Study notes: how a minibinder meets a strand surface on a Streptomyces protein

The target is an ATP/GTP-binding protein from Streptomyces, and the sequence used here may be one domain of it. The binder is a minibinder of 82 residues built from helices. Both the structures and the outcomes below are computed, not measured: each effect rests on how a structure prediction model rates the interface, and whether any of these designs really binds is unknown.

Target sequence: MLLEGPAVVSPTAAGTYMVGVPVWMWVRQGQTTWGPNSASASAGGITVRATATVSRVVWSMGDGSSVTCTGPGTPYTASRGMADSPDCGHRFKATSAGGPGGRYQGTATSKWDIDWAVTGSGQTGQLTEVRQSAFTVAVGEIQVVGQ

Starting binder sequence: SEEEEEELIKKIFKLVKELAKKLGKLSKDDGKRIARDIFKAILRVFYKMGLIDKESISELYNKFIKFEDKFFEEEEEEEEEE

This is the structural model for those sequences.
Amino acid sequence: MLLEGPAVVSPTAAGTYMVGVPVWMWVRQGQTTWGPNSASASAGGITVRATATVSRVVWSMGDGSSVTCTGPGTPYTASRGMADSPDCGHRFKATSAGGPGGRYQGTATSKWDIDWAVTGSGQTGQLTEVRQSAFTVAVGEIQVVGQ
Amino acid sequence: SEEEEEELIKKIFKLVKELAKKLGKLSKDDGKRIARDIFKAILRVFYKMGLIDKESISELYNKFIKFEDKFFEEEEEEEEEE
């Protein structure tokens, strides 16, 4: 029934990330966070149905960069090694040490597309909404053996 | 946004105008009643989806009513100019 911001799974606040290492961004695909999410109502014998879906997520990574992803992202697995995400990824160029709590402050902003229709008449309409979730990410430097 | 609200209202009145042509000419009161029912159904759906709150319903409905007479007066003027 509610349209919510993305359910960010990655990046995670519990994770440790490094400069130059690929970050795979992805979200859980829930009904209220990703869709499809539908509702209907009637008045005077007229029924309207609406369906809301997320068409994209804009990731503000907290380092001054933004990444636009049209899908929910792909979960990372260890077998992927140093590969970039196939559909929604980022590599940080600097540590987050200068930020609040030593972290970049990011947001993920979903664009909800809402399509409505009057049942039996063929008439439709569209509107859009945005919803946002915050995340943080700690980014350190890769250490070289023999420092 | 205010522009999205006006566009929605105009679409609803355009729908009522097309229905009037398809089913024969509707009275002004019948056209208003149908338009209001469509708008109410849309507002109820939007409320269920969390797009609007209860306070916004009254504001949006009042905006709709204010545009209602203007829209039907414009339709009458277009027909007279033929």

The site lies mostly on strands of the target. One stretch runs from N37 to A43 and continues through I46, V48, A50 and A52; another runs from I114 to V118; a third includes T124 to L127, E129 and R131. Loop residues L1-side neighbors L2 and L3, with G44 and S121 to Q123, complete it. Much of this surface is small or greasy, with the large aromatic W116 among it. Some numbers occur in both chains, so the text always says which chain is meant.

In the starting design, binder helix 2 does most of the work. Binder V45 lies against target A39, S40, A41, V48 and A50, while binder F46 meets target W116 and L127. Binder R44 and K48 use their side chains to hydrogen-bond to the target backbone at S42 and S40. Helix 1 adds L8 against target W116 and L15 against target Q123. After helix 2, loop residue L51 touches target L3, I114 and E129. This is the first baseline, and each design is compared with the best one so far.

What happens when the baseline takes four mutations together: K25→V in a loop, V45→A and F46→L in helix 2, and E76→G in helix 3?

Result: The design ranks worse, and the baseline stays. Binder V45 and F46 had broad contacts with the target, whereas K25 and E76 had no steady ones. The prediction gives no dependable interface for the variant, so its new contacts cannot be read. Smaller side chains at 45 and 46 may cost greasy contact, but the four mutations are not separated here.

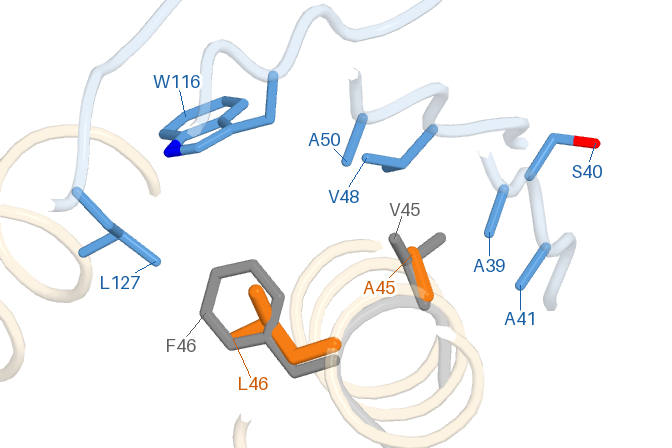
Close-up of V45→A and F46→L, with the old side chains gray, the new ones orange and target residues, including A39, V48, W116 and L127, blue. The close-ups each come from a single predicted structure, whose polar contacts are dashed; some don't hold up in repeat predictions, and the text doesn't count them.

How does the baseline respond to L51→Y, which puts a larger aromatic side chain with a hydroxyl in the loop after helix 2?

Result: Predicted binding is reduced, and the mutation is not kept. Binder L51 sits against target L3, I114 and E129. With tyrosine, the modelled placement is too uncertain to show what replaces those contacts. A plausible inference is that the larger side chain does not fit the space leucine uses.

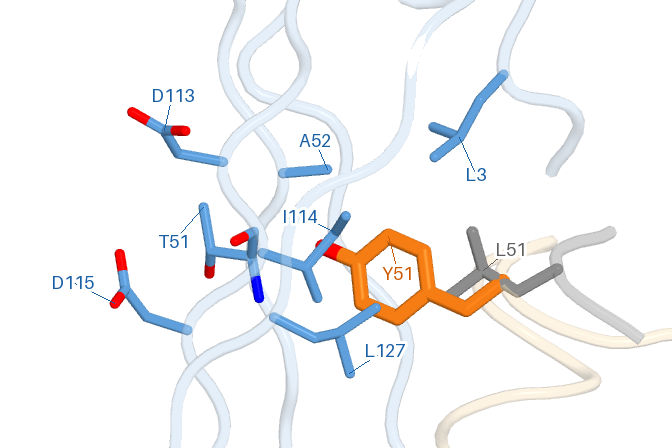
Close-up of L51→Y, with the variant laid onto the earlier design's pose, near target L3, I114 and L127.

What does R44→K do in helix 2, where one positively charged side chain replaces another?

Result: The calculation favors it strongly, and this design becomes the new baseline. Yet the residue's own contacts are the same: lysine still touches target A41 and hydrogen-bonds through its side chain to the backbone of target S42. Elsewhere, binder K11 gains a side-chain hydrogen bond to the backbone of target T128 and a salt bridge with target E129. Binder L15 moves from target Q123 to G125, and binder I42 and V45 lose contact with target V48. The contacts at position 44 do not explain so large an effect; the new K11 links may contribute.

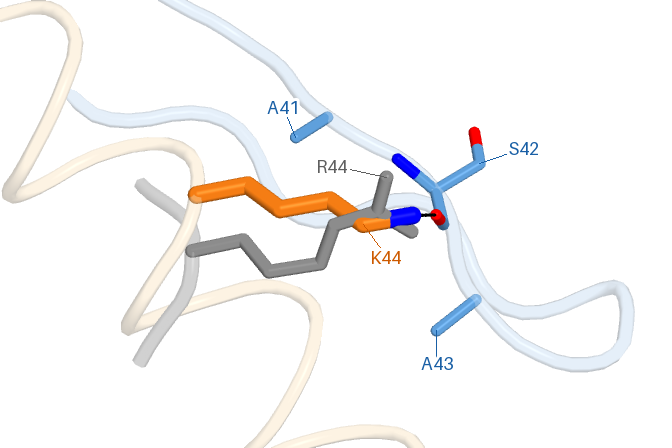
Close-up of R44→K beside target A41, S42 and A43.

Starting from the lysine 44 design, what is the effect of L15→F in helix 1 combined with I38→A, I42→T and V45→A in helix 2?

Result: Predicted binding is improved, and all four mutations are carried forward. Binder F15 keeps its contact with target W116 and exchanges G125 for V118, Q123 and T124. Binder A38 keeps only a light touch on target I46 and V48, as isoleucine had, and T42 still meets target W116. Binder A45 gives up target A39, S40, A41 and W116 but now touches V48. The K11 links to T128 and E129 disappear, while the K22 side chain gains a hydrogen bond to the backbone of target S121. The broader reach of phenylalanine may help, but the combination does not show which mutation matters.

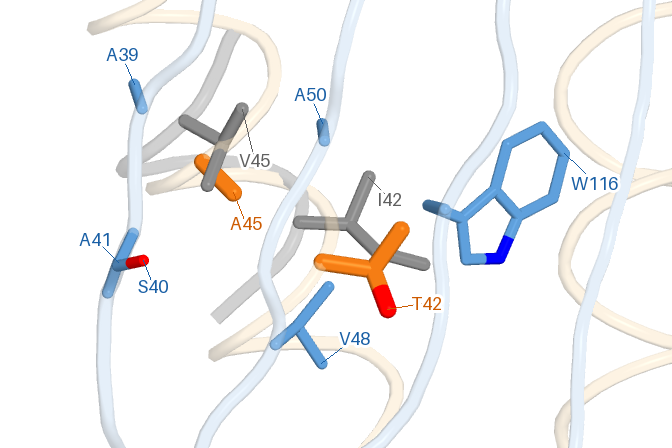
Close-up of V45→A and I42→T near target A39, A41, V48, A50 and W116.

Can position 45 in helix 2 take A45→Q, a longer and polar side chain?

Result: The predicted effect is strongly negative, so alanine stays in the baseline. Binder A45 rests against target V48. The glutamine variant has no interface pose that can be relied on, so its contacts remain unknown. The likely difficulty is a long polar group placed where a small greasy one had met valine.

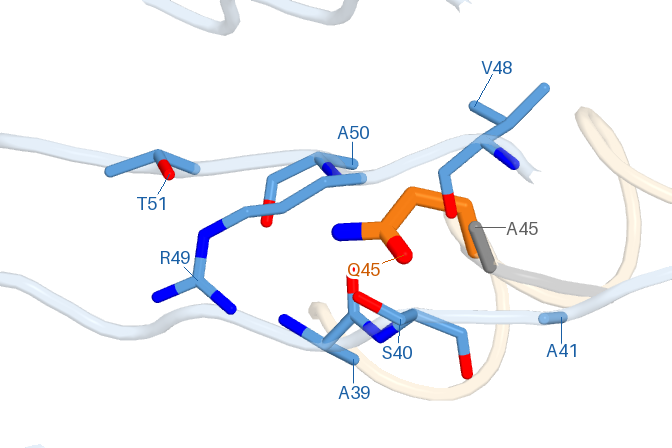
Close-up of A45→Q, with the variant laid onto the earlier design's pose, near target A41, V48 and A50.

What follows from L8→I in helix 1 together with T42→R, K44→R and F46→Y in helix 2?

Result: This design ranks far worse and is set aside. In the baseline, binder L8 only grazes target L127, T42 meets W116, K44 meets A41, and F46 covers A50, I114 and W116. None of the replacements has a trustworthy placement. Adding polar or charged groups near W116 could be unfavorable, but no single mutation can be blamed.

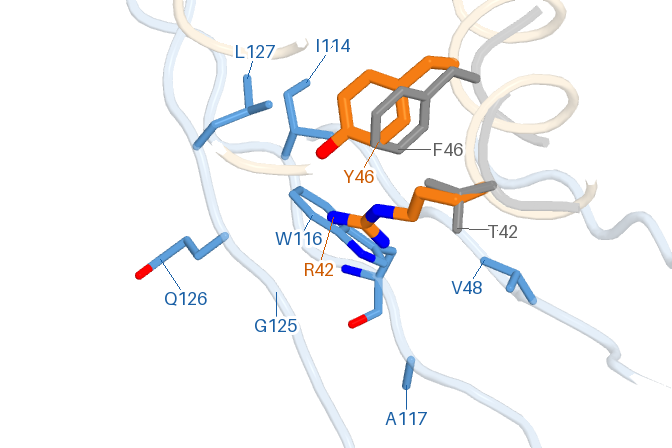
Close-up of F46→Y and T42→R, with the variant laid onto the earlier design's pose, near target I114, W116 and L127.

Does K40→Q, which removes a positive charge from helix 2, change the prediction?

Result: Predicted binding is essentially unchanged, and the baseline keeps K40. Both the lysine and the glutamine touch target A43. The K22 hydrogen bond to target S121 and the contact of binder K44 with target A41 are lost without a clear penalty. The charge at position 40 therefore seems to matter little.

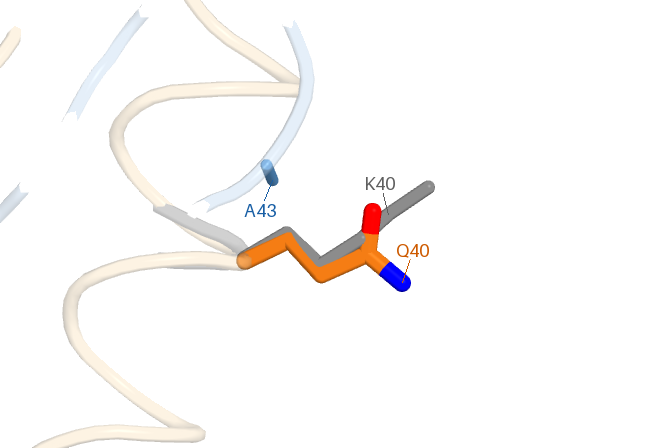
Close-up of K40→Q beside target A43.

What does A41→I do in helix 2, where a small side chain becomes a bulky greasy one?

Result: The calculation disfavors it strongly, and the binder's A41 is retained. Alanine touches target S42, I46 and V48; isoleucine touches target A41, S42, A43 and V48. More contact at this position does not mean a better design. Binder D37 and K40 both lose target A43, so the added bulk may disturb the neighboring fit.

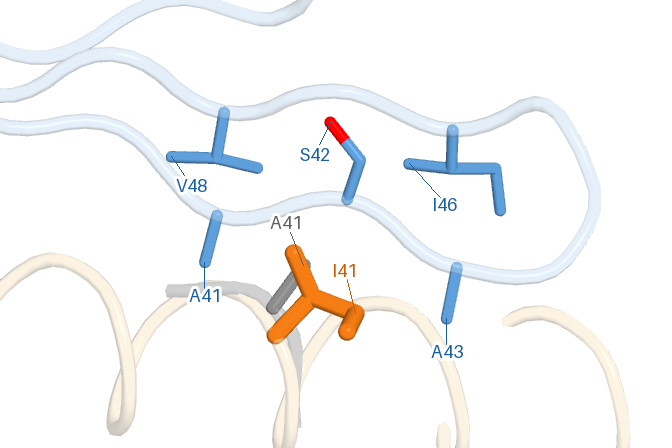
Close-up of A41→I near target A41, S42, A43, I46 and V48.

How does F46→L fare, exchanging an aromatic side chain in helix 2 for a smaller greasy one?

Result: Predicted binding is greatly reduced, and F46 remains. Phenylalanine reaches target A50, I114 and W116, but leucine keeps only W116. Binder I12 and F15 pick up contacts with the target, including W116, A117 and G125, yet these do not rescue the ranking. The loss of aromatic size is a reasonable explanation.

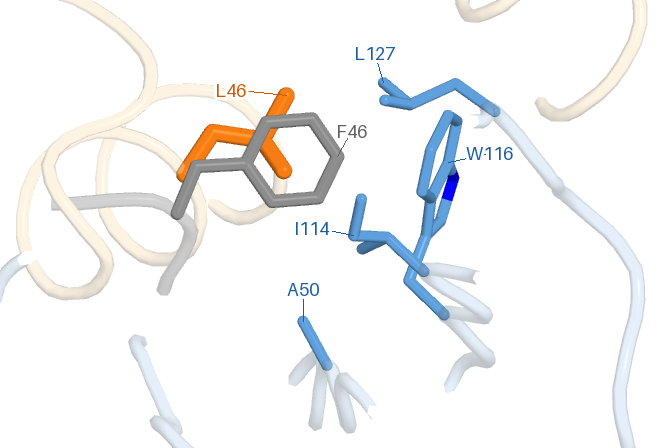
Close-up of F46→L near target A50, I114, W116 and L127.

What is the combined effect of F15→W and K22→H in helix 1, K48→W in helix 2 and G50→Y in the following loop?

Result: The combination ranks worse, so none of it is adopted. Binder W15 makes wide contact with the target and hydrogen-bonds through its side chain to the backbone of Q123. Y50 adds contacts with target L2, L3, Q31 and T32 and keeps the backbone hydrogen bond with L3. Against this, K48 loses its side-chain hydrogen bond to the backbone of target S40, and W48 only grazes A39. H22 exchanges the link to S121 for contact with Q123, and the backbone of M49 loses its hydrogen bond to target N37. Those losses may outweigh the added aromatic contact, though the individual effects are unresolved.

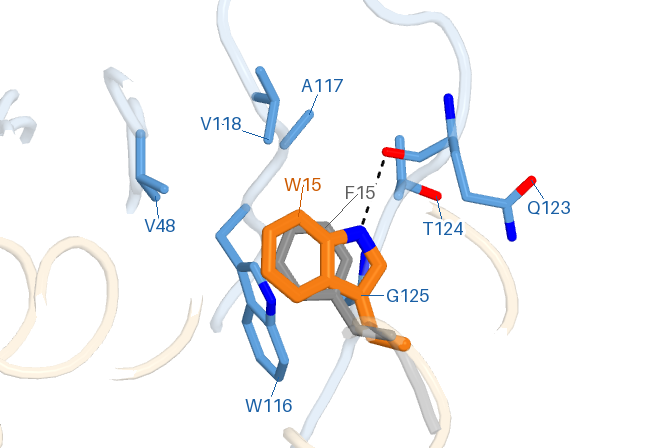
Close-up of F15→W near target W116, V118, Q123, T124 and G125.

Does K44→E, which reverses a charge in helix 2, alter the ranking?

Result: The calculation shows about the same standing, and the baseline stays with K44. Both side chains touch target A41, while the K22 hydrogen bond to S121 disappears. Charge at this position appears to have little effect on the prediction. That does not explain the earlier gain from arginine to lysine, since both are positive.

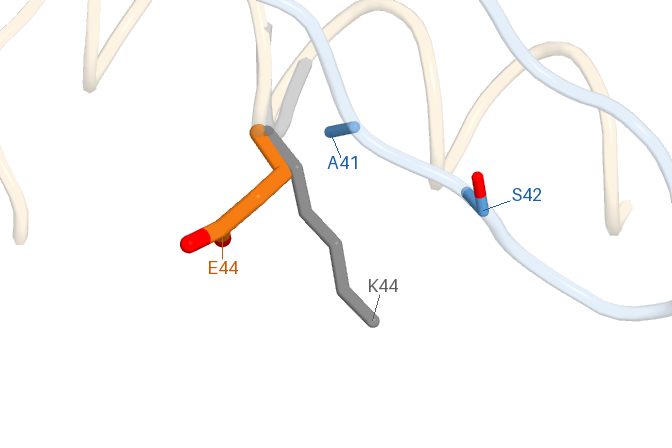
Close-up of K44→E beside target A41 and S42.

What if A45→K puts a long, positively charged side chain at position 45?

Result: It ranks far worse, and the mutation is rejected. The small A45 contact with target V48 is replaced by an arrangement the prediction cannot settle. Lysine, like glutamine before it, is long and polar, which probably suits this greasy contact poorly.

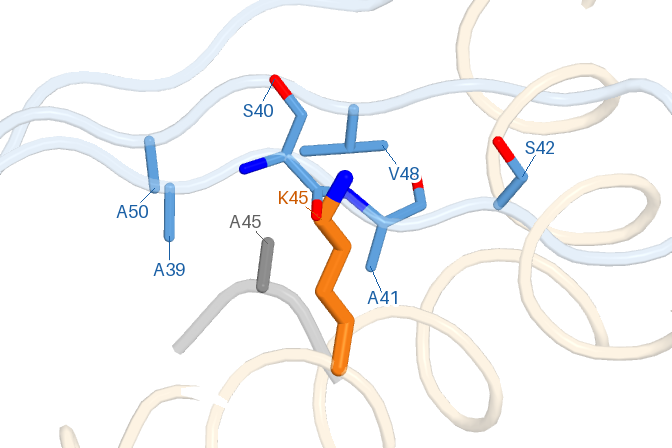
Close-up of A45→K, with the variant laid onto the earlier design's pose, near target A41, S42, V48 and A50.

Is the negative charge at position 37 important, as tested by D37→T in helix 2?

Result: The predicted effect is close to neutral, and D37 stays in the baseline. Threonine touches the same target residues as aspartate: A43, G44 and I46. The neighboring binder A41 gains target A43, while K44 loses target A41. The preserved local contacts fit a position that does not depend on charge.

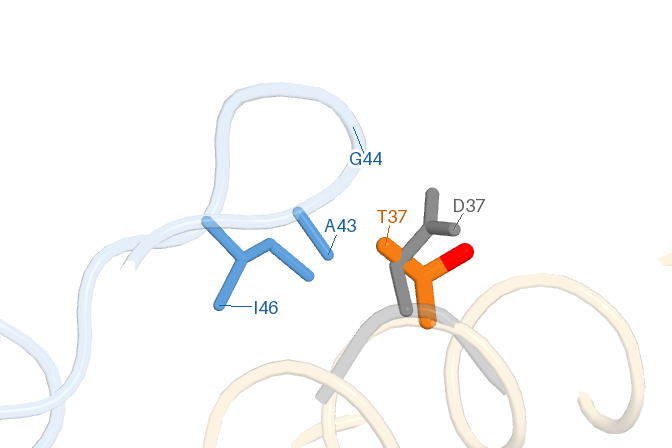
Close-up of D37→T beside target A43, G44 and I46.

How does A38→Q, a longer polar side chain in helix 2, affect the design?

Result: Predicted binding falls sharply, and A38 is kept. Alanine brushes target I46 and V48, whereas glutamine rests on I46 and V118. The extra reach brings no benefit in the ranking. A polar side chain against these greasy residues is a likely mismatch. The K22 hydrogen bond to S121 is also lost, but the same loss accompanies near-neutral designs, so it is a weak explanation.

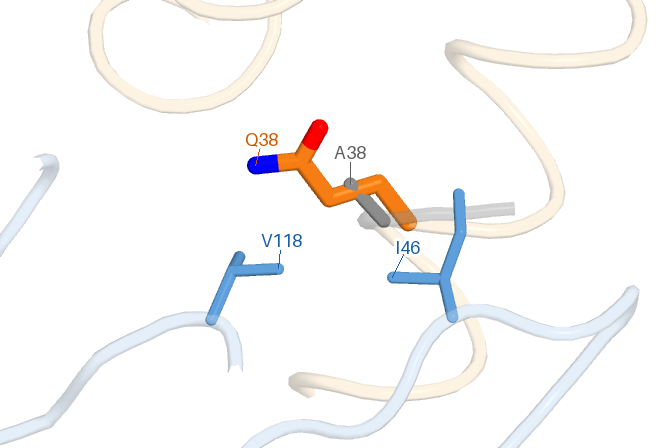
Close-up of A38→Q beside target I46 and V118.

What does D37→N do, removing the charge while keeping a similar size?

Result: The ranking is about the same, and the baseline does not move. Asparagine keeps target A43 and G44 but loses I46. Together with the threonine design, this suggests that position 37 needs neither a negative charge nor one exact side chain.

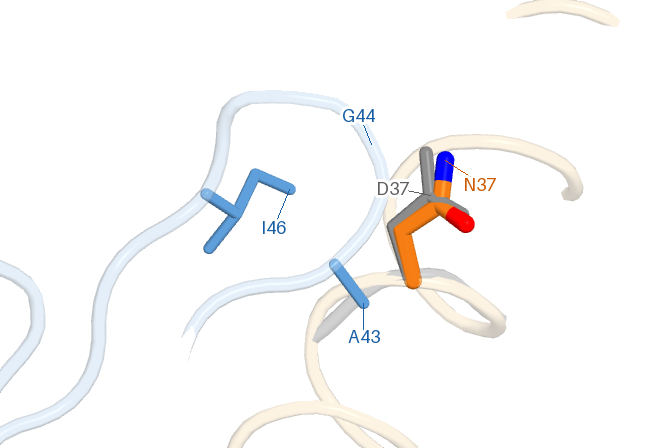
Close-up of D37→N beside target A43, G44 and I46.

What happens with F46→A, which removes most of the side chain at position 46?

Result: The mutation is strongly disfavored, and F46 stays. Alanine leaves only a slight touch on target W116, where phenylalanine also reached A50 and I114. Binder F15, K48 and M49 gain contacts with target G125, A39 and S38, but the design still ranks far below the baseline. As with leucine, too little side chain is the simplest inference.

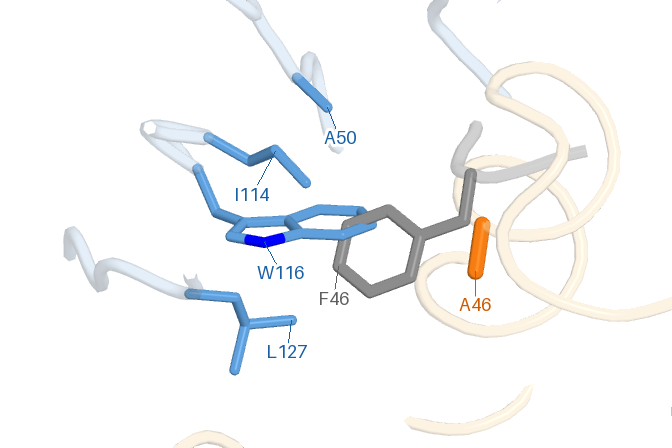
Close-up of F46→A near target A50, I114, W116 and L127.

What is the effect of K11→T and F15→M in helix 1 made together with A41→E and A45→M in helix 2?

Result: Predicted binding is much reduced, and all four mutations are dropped. The baseline residues touch target L127 through K11, a patch from W116 to T124 through F15, S42, I46 and V48 through A41, and V48 through A45. No reliable placement remains for their replacements. Larger side chains at 41 and 45 may be part of the problem, but this combination cannot isolate them.

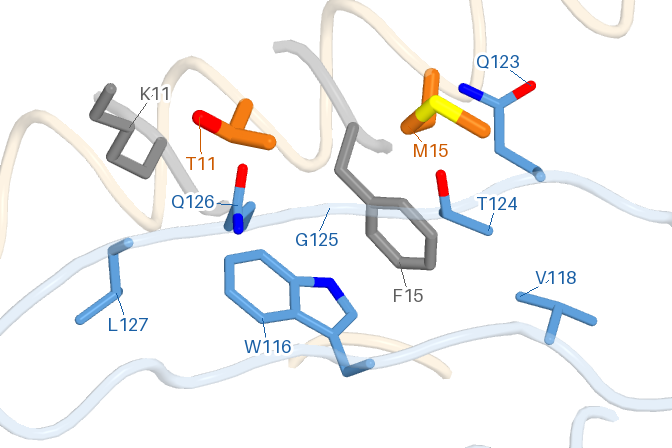
Close-up of F15→M and K11→T, with the variant laid onto the earlier design's pose, near target W116, V118, Q123 and L127.

Can L51→I, a greasy side chain of the same size but different shape, replace leucine in the loop?

Result: It ranks worse, and L51 is retained. Leucine touches target I114, L127 and E129; isoleucine keeps I114 and E129 but loses L127. Binder A45 also loses its contact with target V48. Since size and greasiness are nearly unchanged, the shape of leucine may be what suits this place.

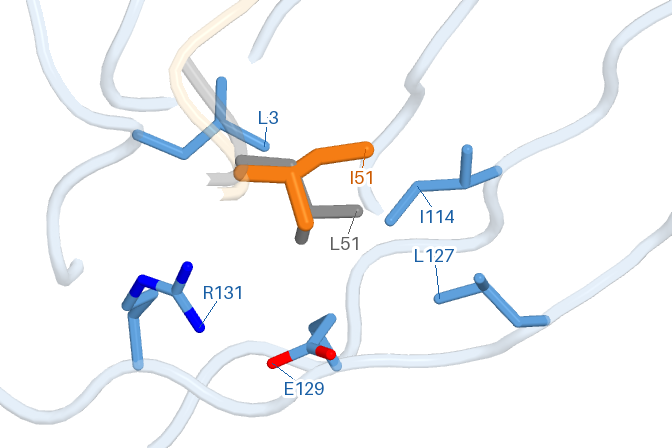
Close-up of L51→I near target L3, I114, L127 and E129.

What does L19→Y do in helix 1, adding an aromatic ring and a hydroxyl?

Result: The predicted effect is positive, and the mutation is carried forward. Leucine touches target V118 and Q123; tyrosine keeps both and adds S121. Binder F15 also gains target A117. The K22 hydrogen bond to S121 and the K44 contact with target A41 are lost, as is the close approach of like-charged binder E4 and target E129. The larger side chain, with both greasy and polar character, plausibly suits this mixed patch.

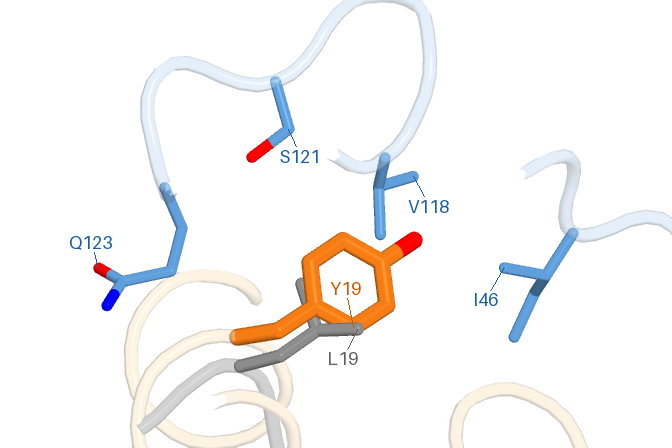
Close-up of L19→Y near target V118, S121 and Q123.

The last design, with Y19, is the overall best and ranks far better than the start in the calculation. It differs from the start by L15→F, L19→Y, I38→A, I42→T, R44→K and V45→A.

Final binder sequence: SEEEEEELIKKIFKFVKEYAKKLGKLSKDDGKRIARDAFKATLKAFYKMGLIDKESISELYNKFIKFEDKFFEEEEEEEEEE

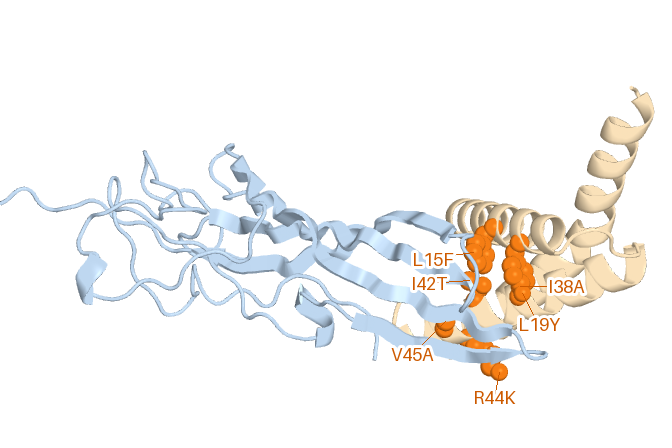
The whole final complex, with the target pale blue, the binder pale orange and the side chains that differ from the start shown as orange spheres.

What, then, does this target want from a binder? The predictions favor a snug helix 2 supported by aromatic contacts from helix 1. Phenylalanine at binder position 46 is the clearest requirement: leucine and alanine each do far worse alone, while tyrosine was tried only in a combination. Near target I46 and V48, the predictions favor alanine at binder positions 38, 41 and 45. Glutamine is poor at 38 and 45, lysine at 45, and isoleucine at 41. The changes from isoleucine 38 and valine 45 to alanine came only in combinations, so their separate value is unknown.

In helix 1, tyrosine at position 19 is favored over leucine beside target V118, S121 and Q123. Phenylalanine at 15 belongs to a favorable combination, but its own contribution is not isolated. In the loop, leucine at 51 is preferred to both tyrosine and isoleucine.

Position 44 favors lysine over arginine, yet accepts glutamate about equally well; its contacts do not explain this. Positions 37 and 40 tolerate the polar replacements tried. Keeping K48, M49 and G50 is prudent, because they hydrogen-bond to the target near S40, N37 and L3, although K48 and G50 were changed only within a combination and M49 never was. The main things to avoid are shrinking F46, placing long polar groups at 38 or 45, and adding bulk at 41 merely to gain contacts.